# Shaping a nanobody against a winged helix-turn-helix protein

The target is a winged helix-turn-helix domain-containing protein from unclassified Spirochaetota.

Target sequence: MSKAAGEDRVVARIAECAETVAGALGEVGEINILRLSEYLGERSALTYQALGWLAHEGRIRYRQSESQVFVSLTEEEKRKHENDKSKRR

Starting nanobody, numbered sequentially along the chain: EVQLVESGGGLVQAGGSLRLSCAASGSTYKKQWWGWYRQAPGKQRVVVASISDNDTYLYSNSVKGRFTISRDNAKNTVYLQMNSLKPEDTAVYYCWLKVAIQHLYWGQGTQVTVSS

Modelled complex:
């Protein structure tokens, strides 16, 4: 059995979760980062890695309000999300 | 271990209603988090609705006011009542159940098709 397939699976799962997170932000707008795993039905560690992935790609922004941190798509990413929905109709 | 079985999908005219069910076998956990995703052909999976262990609800903006998530803990079942269905609601709907930090389960999916 290929060892490379096992190693690629972890990174692939993070990348897949990142797209799920981005899609959720496009549908909901803004999410408390502590509620991502509950909203997505994912493990918290995976959702935090997915946030890091999106942040590295410059696709999300954070907002701190009181003692809570929220995440949303950047304006550019919001437009891409809305354009994708329109074209698929 | 826990198995999830979805039911209630099918073909319905636009404006119609469907009620999806997702039953968990073997679950005895007191705290349960449930949700629904949908995936249209060629598209990635998107969030529809979720309900936390203390009945906090989240809905995507595209379904607010039309869909209602609910659960019956005695039956280990989550429901999705879908009203005012539109062709863009056509997708395979998947339920999920989280019972602990590392115990997450997915259903196999049920097709919903809304004709115009």
């Amino acid at each position: 059995m290929s060892k490379a397939a096992g190693e690629d699976r972890v990174v692939a799962r993070i990348a897949e979760c990142a797209e799920t997170v981005a899609g959720a932000l496009g549908e909901v707008g803004e999410i408390n980062i502590l509620r991502l795993s509950e909203y997505l039905g994912e493990r918290s560690a995976l959702t935090y890695q997915a946030l890091g992935w999106l942040a590295h790609e410059g696709r999300i922004r954070y907002r701190q309000s009181e003692s809570q941190v929220f995440v949303s798509l950047t304006e550019e990413e919001k437009r891409k999300h809305e354009n994708d929905k329109s074209k698929r109709r | 271990e826990v198995q999830l079985v979805e039911s209630g999908g099918g073909l319905v005219q636009a404006g119609g209603s469907l009620r999806l069910s997702c039953a968990a076998s073997g679950s005895t956990y007191k705290k349960q988090w449930w949700g629904w995703y949908r995936q249209a052909p060629g598209k990635q999976r998107v969030v529809v609705a979720s309900i936390s262990d203390n009945d906090t609800y989240l809905y995507s903006n595209s379904v607010k006011g039309r869909f209602t998530i609910s659960r019956d803990n005695a039956k280990n079942t989550v429901y999705l009542q879908m009203n005012s269905l539109k062709p863009e609601d056509t997708a395979v709907y998947y339920c999920w159940l989280k019972v602990a930090i590392q115990h997450l389960y997915w259903g196999q999916g049920t097709q919903v098709t809304v004709s115009s």

All structures and binding outcomes here are predictions from computer-generated interfaces, and none has been measured.

## The CDR2 and CDR3 face

The first variant changes the binder by S50K+W96H+K98A, and predicted binding is impaired. Together the swaps move a positive charge from CDR3 to CDR2 and shrink a large aromatic side chain. Neither design settles into a reliable position on the target, so contacts cannot explain the result. The starting sequence remains the template, the best design so far and the one on which the next variant is built.

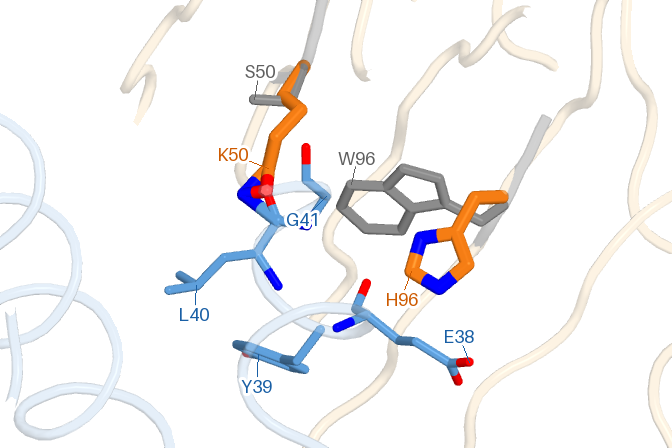
Binder swaps W96H and S50K near target E38, Y39, L40 and G41, with the old binder laid onto the new pose, old side chains in gray, new ones in orange and target residues in blue. Here and below, any dashes link polar atoms that lie close in one sampled model; the text follows the consensus of the predictions, so the two can differ.

After Y57T, the predicted affinity for the target is higher. The binder now takes up a credible position, with T57 in CDR2 just grazing target Y39. So faint a contact hardly explains the gain; perhaps the bulky tyrosine hinders this arrangement and the smaller threonine permits it. Y57T is carried forward into the template.

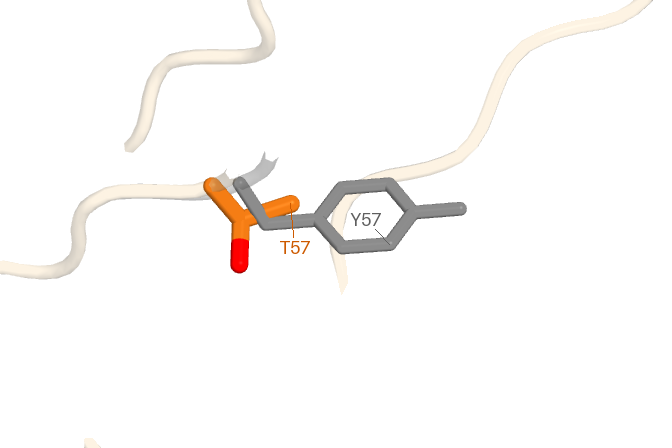
The binder's Y57T swap, with no target residue close enough to be drawn.

## CDR2 and the patch around target Y39

For L58N+Y59M+I101F, the predicted outcome is a large loss of affinity. In the template, binder L58 rests against target V28, I31 and Y39, while binder Y59 brushes target V28 and I101 in CDR3 brushes target S44. The variant cannot be placed reliably. A polar asparagine seems a poor match for the largely hydrophobic patch under L58, but the other swaps may share the blame.

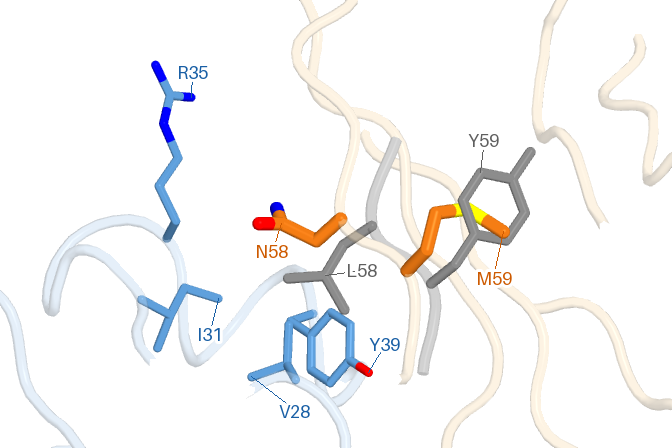
Binder swaps L58N and Y59M, with target V28, I31, R35 and Y39.

Taken on its own, L58I appears to disfavor predicted binding strongly. The leucine's packing against target V28, I31 and Y39 gives way to a complex with no dependable arrangement. Isoleucine has the same size and a similar hydrophobicity, but it branches closer to the backbone. In this template, then, shape seems to matter even when the chemistry is conserved.

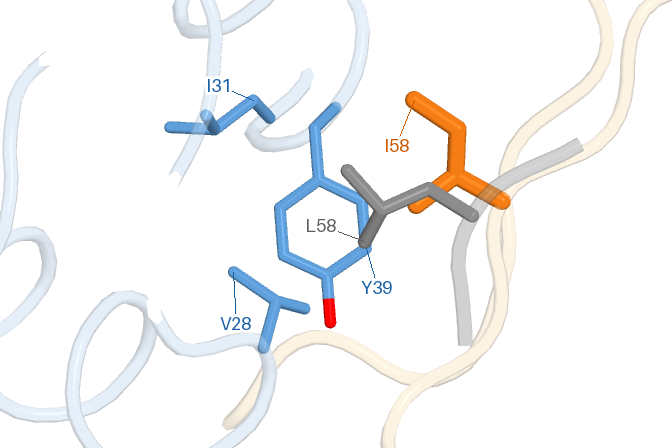
The binder's L58I swap beside target V28, I31 and Y39.

The binder is next changed by S52P, with no net effect on modelled binding. S52 in CDR2 only skims target R35 and E38, whereas the proline lies against target Y39. The added packing may be offset by the lost hydroxyl or by proline's constraint on the backbone. The template keeps S52.

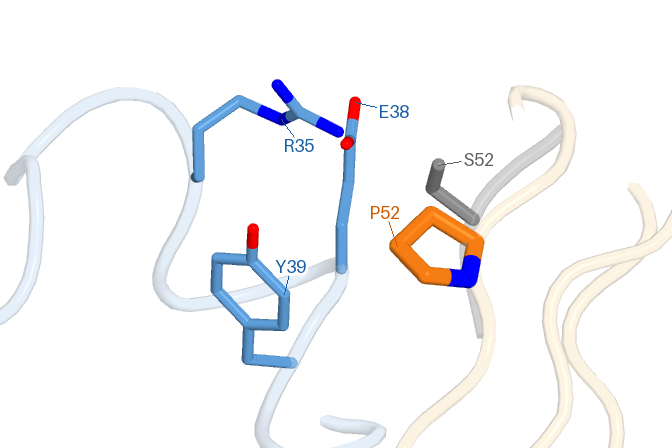
The binder's S52P swap, with target R35, E38 and Y39.

After S50V+Y59G, the expected affinity is much lower. Binder S50 sits against target Y39 in the template and binder Y59 lightly meets target V28, but the variant has no well-defined binding position. Valine may crowd the target's ring, or glycine may loosen the backbone next to binder L58. This pairing cannot separate the two possibilities.

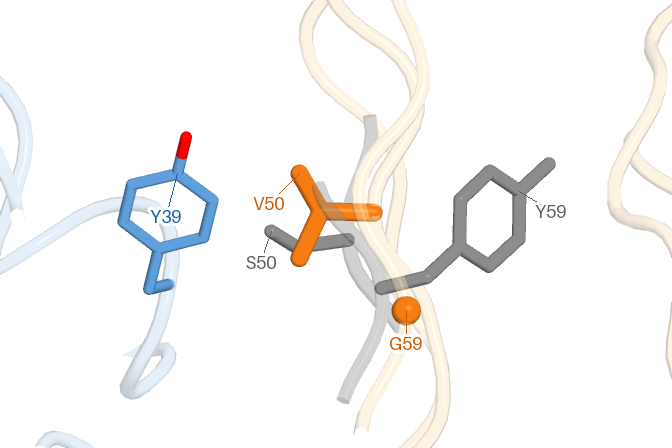
Binder swaps S50V and Y59G, with target Y39.

## CDR3 and the target backbone from S37 to E42

The prediction for S52Y+L58I+K98D is a large loss of affinity. In the template, K98 in CDR3 hydrogen-bonds to the backbone of target S37, L40 and E42, where a helix runs into a loop. Exposed carbonyl oxygens in such places suit lysine's positive amino group and would repel aspartate. No trustworthy complex emerges, but the variant also puts a bulky ring at binder position 52 and includes L58I, which is already damaging alone.

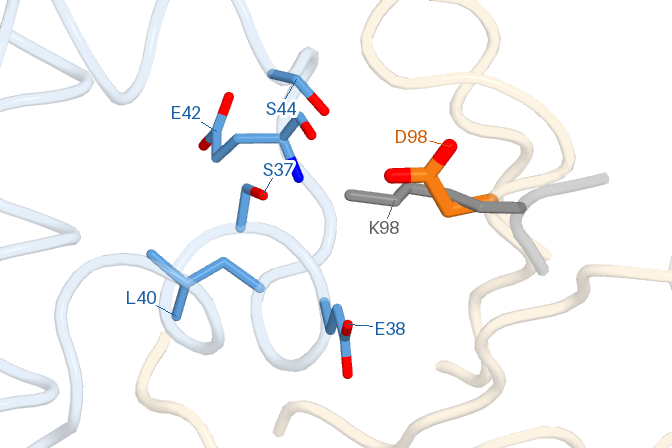
The binder's K98D swap, laid onto the template's pose, with target S37, E38, L40, E42 and S44.

By itself, K98F appears to weigh heavily against computed binding. Phenylalanine's side chain cannot donate the hydrogen bonds that lysine makes to the backbone of target S37, L40 and E42, and the binder's placement becomes uncertain. Because this swap stands alone, it is good evidence that K98 serves as a polar anchor.

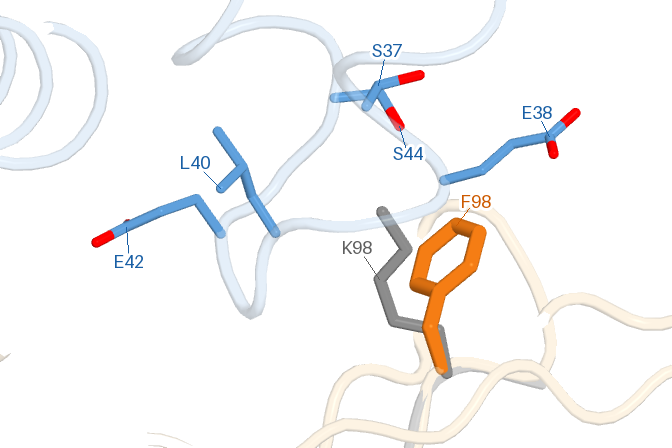
The binder's K98F swap, laid onto the template's pose, with target S37, E38, L40, E42 and S44.

## The loops near target R35 and R43

Changing the binder by N54D+L58G brings a severe impairment of predicted binding. In the template, binder N54 only just reaches target R35, and binder L58 covers target V28, I31 and Y39. Aspartate could in principle pair with the arginine, but there is no reliable structure to show it. Removing the leucine side chain is the likelier cause, although it is not isolated here.

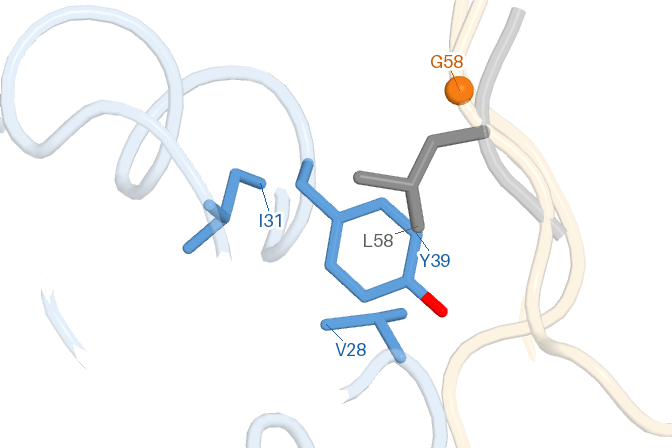
The binder's L58G swap, with target V28, I31 and Y39.

After N54W+Q102Y, the modelled affinity is lower. The template has a glancing contact between binder N54 and target R35, and a hydrogen bond from the backbone of Q102 in CDR3 to target R43. With both amides replaced by aromatic rings, the binder no longer docks convincingly. These polar surroundings may accommodate bulk poorly at either position.

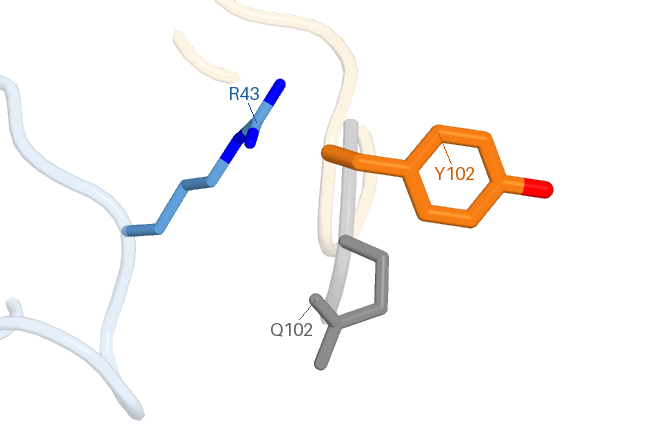
The binder's Q102Y swap, with target R43.

For S50G+Q102E, the predicted outcome is a gain of affinity. Both direct contacts become lighter: binder G50 only grazes target Y39, where serine was packed, and binder E102 stays marginally in touch with target R43 without the backbone hydrogen bond. Elsewhere, binder T56 gains a hydrogen bond to target Y39. Glycine may give that ring room to settle, and glutamate may favor the arginine's charge, but neither swap can be credited alone. Both join Y57T in the template.

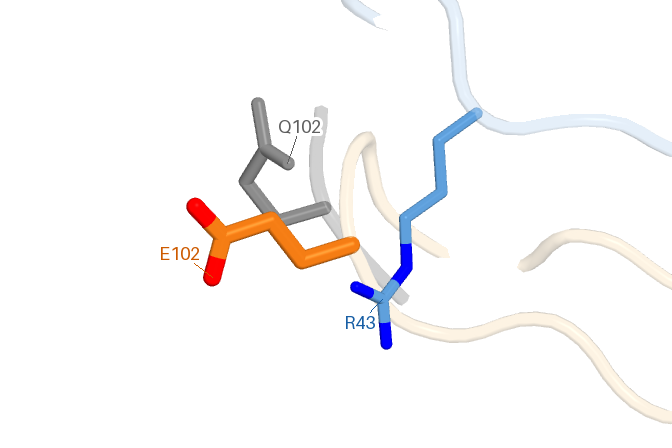
The binder's Q102E swap, with target R43.

## Across the interface, from target V28 to E42

Taken together, S52N+L58I+K98M appears to disfavor predicted binding strongly. In the new template, binder S52 skims target E38 and Y39, binder L58 still lies on target V28, I31 and Y39, and binder K98 bonds to the backbone of target S37 and E42. The variant finds no dependable position. Methionine resembles lysine in length but lacks its amino group, so the loss fits the idea of a polar anchor, though the other swaps may contribute.

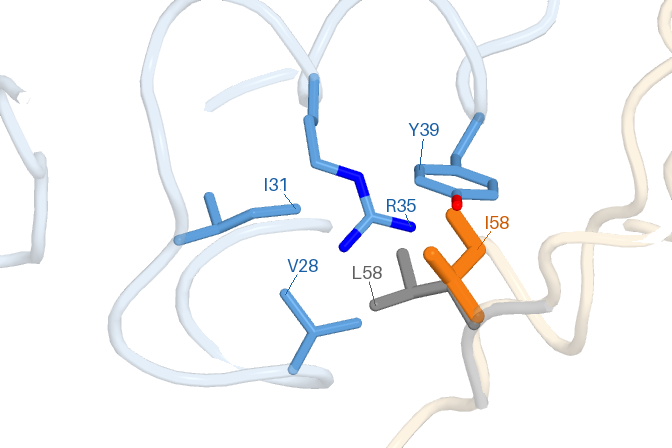
The binder's L58I swap, laid onto the template's pose, with target V28, I31, R35 and Y39.

When the binder is changed by L104R, computed binding is impaired. L104 in CDR3 rests on target G41 and E42. Arginine keeps that packing and adds a hydrogen bond to the G41 backbone and a salt bridge with E42.

The costs show up elsewhere. Binder Y37, in the framework, shifts its hydrogen bond from the backbone of target G41 to that of L40. Binder T56 loses its bond to target Y39, and binder K98 loses its bond to target S37. The arginine seems to win its contacts by disturbing the wider fit, which is why a swap has to be judged across the whole interface.

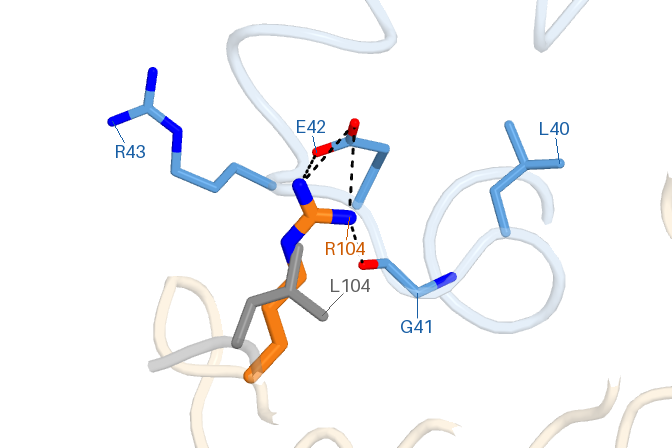
The binder's L104R swap, with target L40, G41, E42 and R43.

After G50S+S52N+L104R, the expected affinity is lower. The restored binder S50 presses on target Y39 and bonds to its backbone, and binder N52 turns a faint contact into a hydrogen bond with target E38. Binder R104 again bonds to target G41 and pairs with E42. Yet binder Y37, T56 and K98 undergo the same changes as with L104R alone, suggesting that the new polar contacts do not make up for that disturbance.

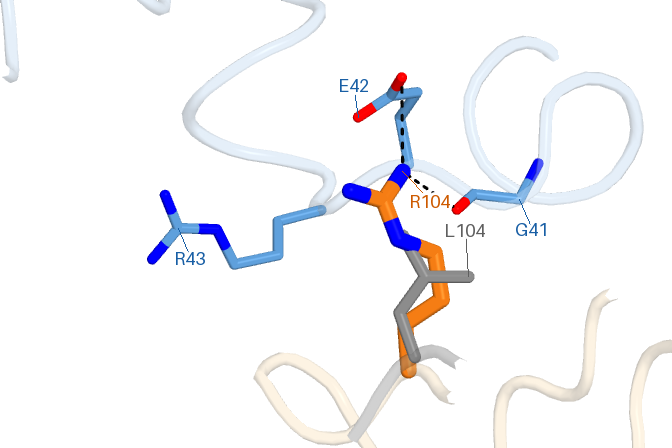
The binder's L104R swap, with target G41, E42 and R43.

The prediction for G50S+L58I is a loss of affinity. Binder S50 only brushes target E38 and Y39. Binder I58 keeps the contacts with target I31 and Y39 but trades V28 for R35. Meanwhile, binder V47 moves from target A24 to Y39 and L40, binder Y37 loses its contacts with target T20 and G41, and binder W33 gains a hydrogen bond to target E38. The binder seems to slide into a less favorable seat, and the template stays unchanged.

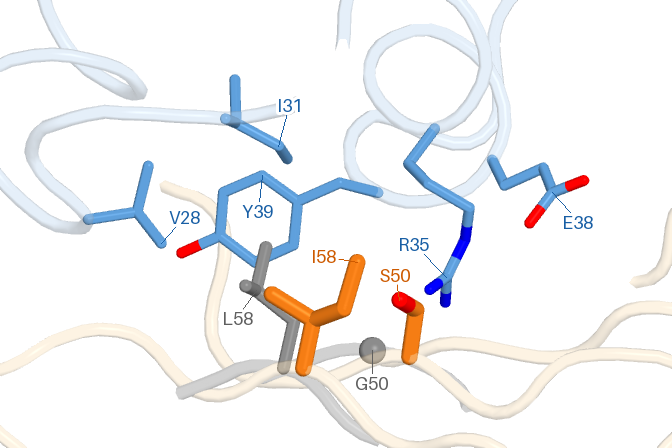
Binder swaps L58I and G50S, with target V28, I31, R35, E38 and Y39.

As a set, T57V+L58V+K98Y appears to work strongly against modelled binding. It removes the hydroxyl of binder T57 near target Y39, shortens the side chain covering target V28, I31 and Y39, and replaces the lysine bonded to the backbone of target S37 and E42. The resulting complex is too uncertain to read. Earlier single swaps make binder positions 58 and 98 the leading suspects.

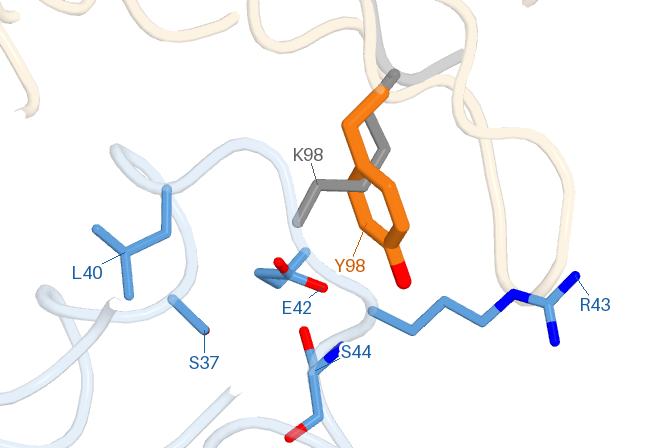
The binder's K98Y swap, laid onto the template's pose, with target S37, L40, E42, R43 and S44.

The binder is changed by W33Y+T56S+L58I, and predicted binding is enhanced. Y33 in CDR1 lies against target E38 as the tryptophan did, and binder S56 preserves the threonine's hydrogen bonds to target R35 and Y39. Binder I58 gives up target I31 but holds on to V28 and Y39. In addition, binder S52 and N54 now hydrogen-bond to target R35.

L58I was strongly unfavorable alone in an earlier template, so its effect probably depends on its surroundings. Smaller side chains at binder positions 33 and 56 may let CDR2 accommodate it while closing around target R35, although no variant separates their contributions. All three swaps are kept.

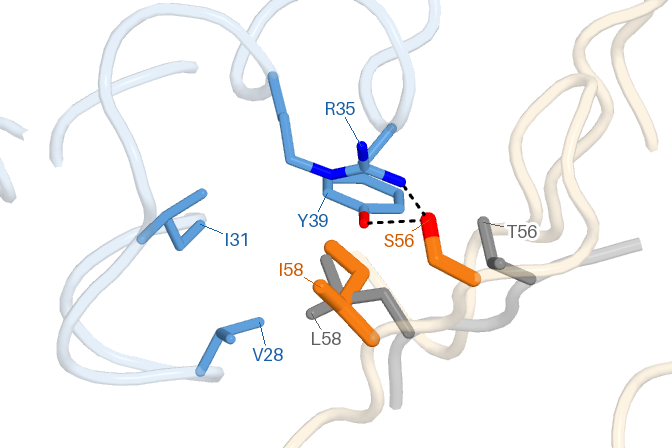
Binder swaps L58I and T56S, with target V28, I31, R35 and Y39.

## The whole interface

The best design overall carries W33Y+S50G+T56S+Y57T+L58I+Q102E. Its predicted binding is far better than that of the starting nanobody, and its interface is modelled with moderate confidence.

Final sequence: EVQLVESGGGLVQAGGSLRLSCAASGSTYKKQYWGWYRQAPGKQRVVVAGISDNDSTIYSNSVKGRFTISRDNAKNTVYLQMNSLKPEDTAVYYCWLKVAIEHLYWGQGTQVTVSS

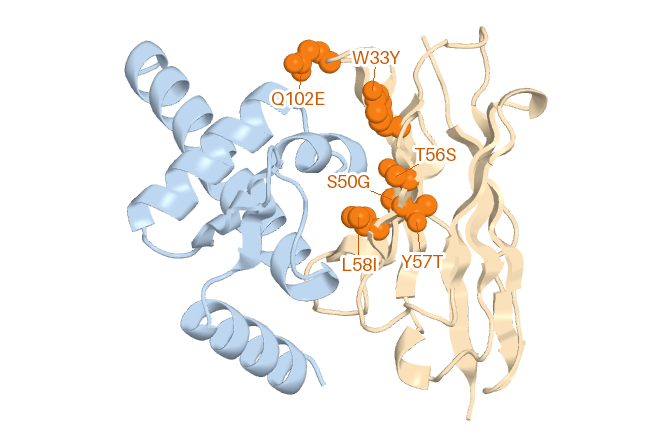
The whole final complex, with the target in pale blue, the binder in pale orange and side chains that differ from the start as orange spheres.

The predictions favor a binder that surrounds target Y39 and grips the loop that follows it. In CDR3, that means a lysine at 98 to hydrogen-bond to the backbone of target S37 and E42, a broad aromatic W96 against target Y39, L40 and G41, and a nonpolar L104 over target G41 and E42. The framework contributes too: binder Y37 and W106 meet target G41, binder V47 rests on target A24, binder S60 and N61 bond to target E27, and binder K43 reaches the backbone of target K87 and R88.

In CDR2, the predictions favor a hydrophobic side chain at 58 that reaches target V28 and Y39, with the choice between leucine and isoleucine depending on its neighbors. Small polar residues at binder positions 52, 54 and 56 supply hydrogen bonds to target R35, and threonine is preferred to tyrosine at 57. Binder G50 and E102 are supported as a pair, and Y33 only as part of its combination.

The predictions argue against replacing binder K98, making position 58 shorter or polar, and adding aromatic bulk at 54 and 102 together. They also disfavor arginine at 104, whose new salt bridge comes with the loss of hydrogen bonds elsewhere in the interface.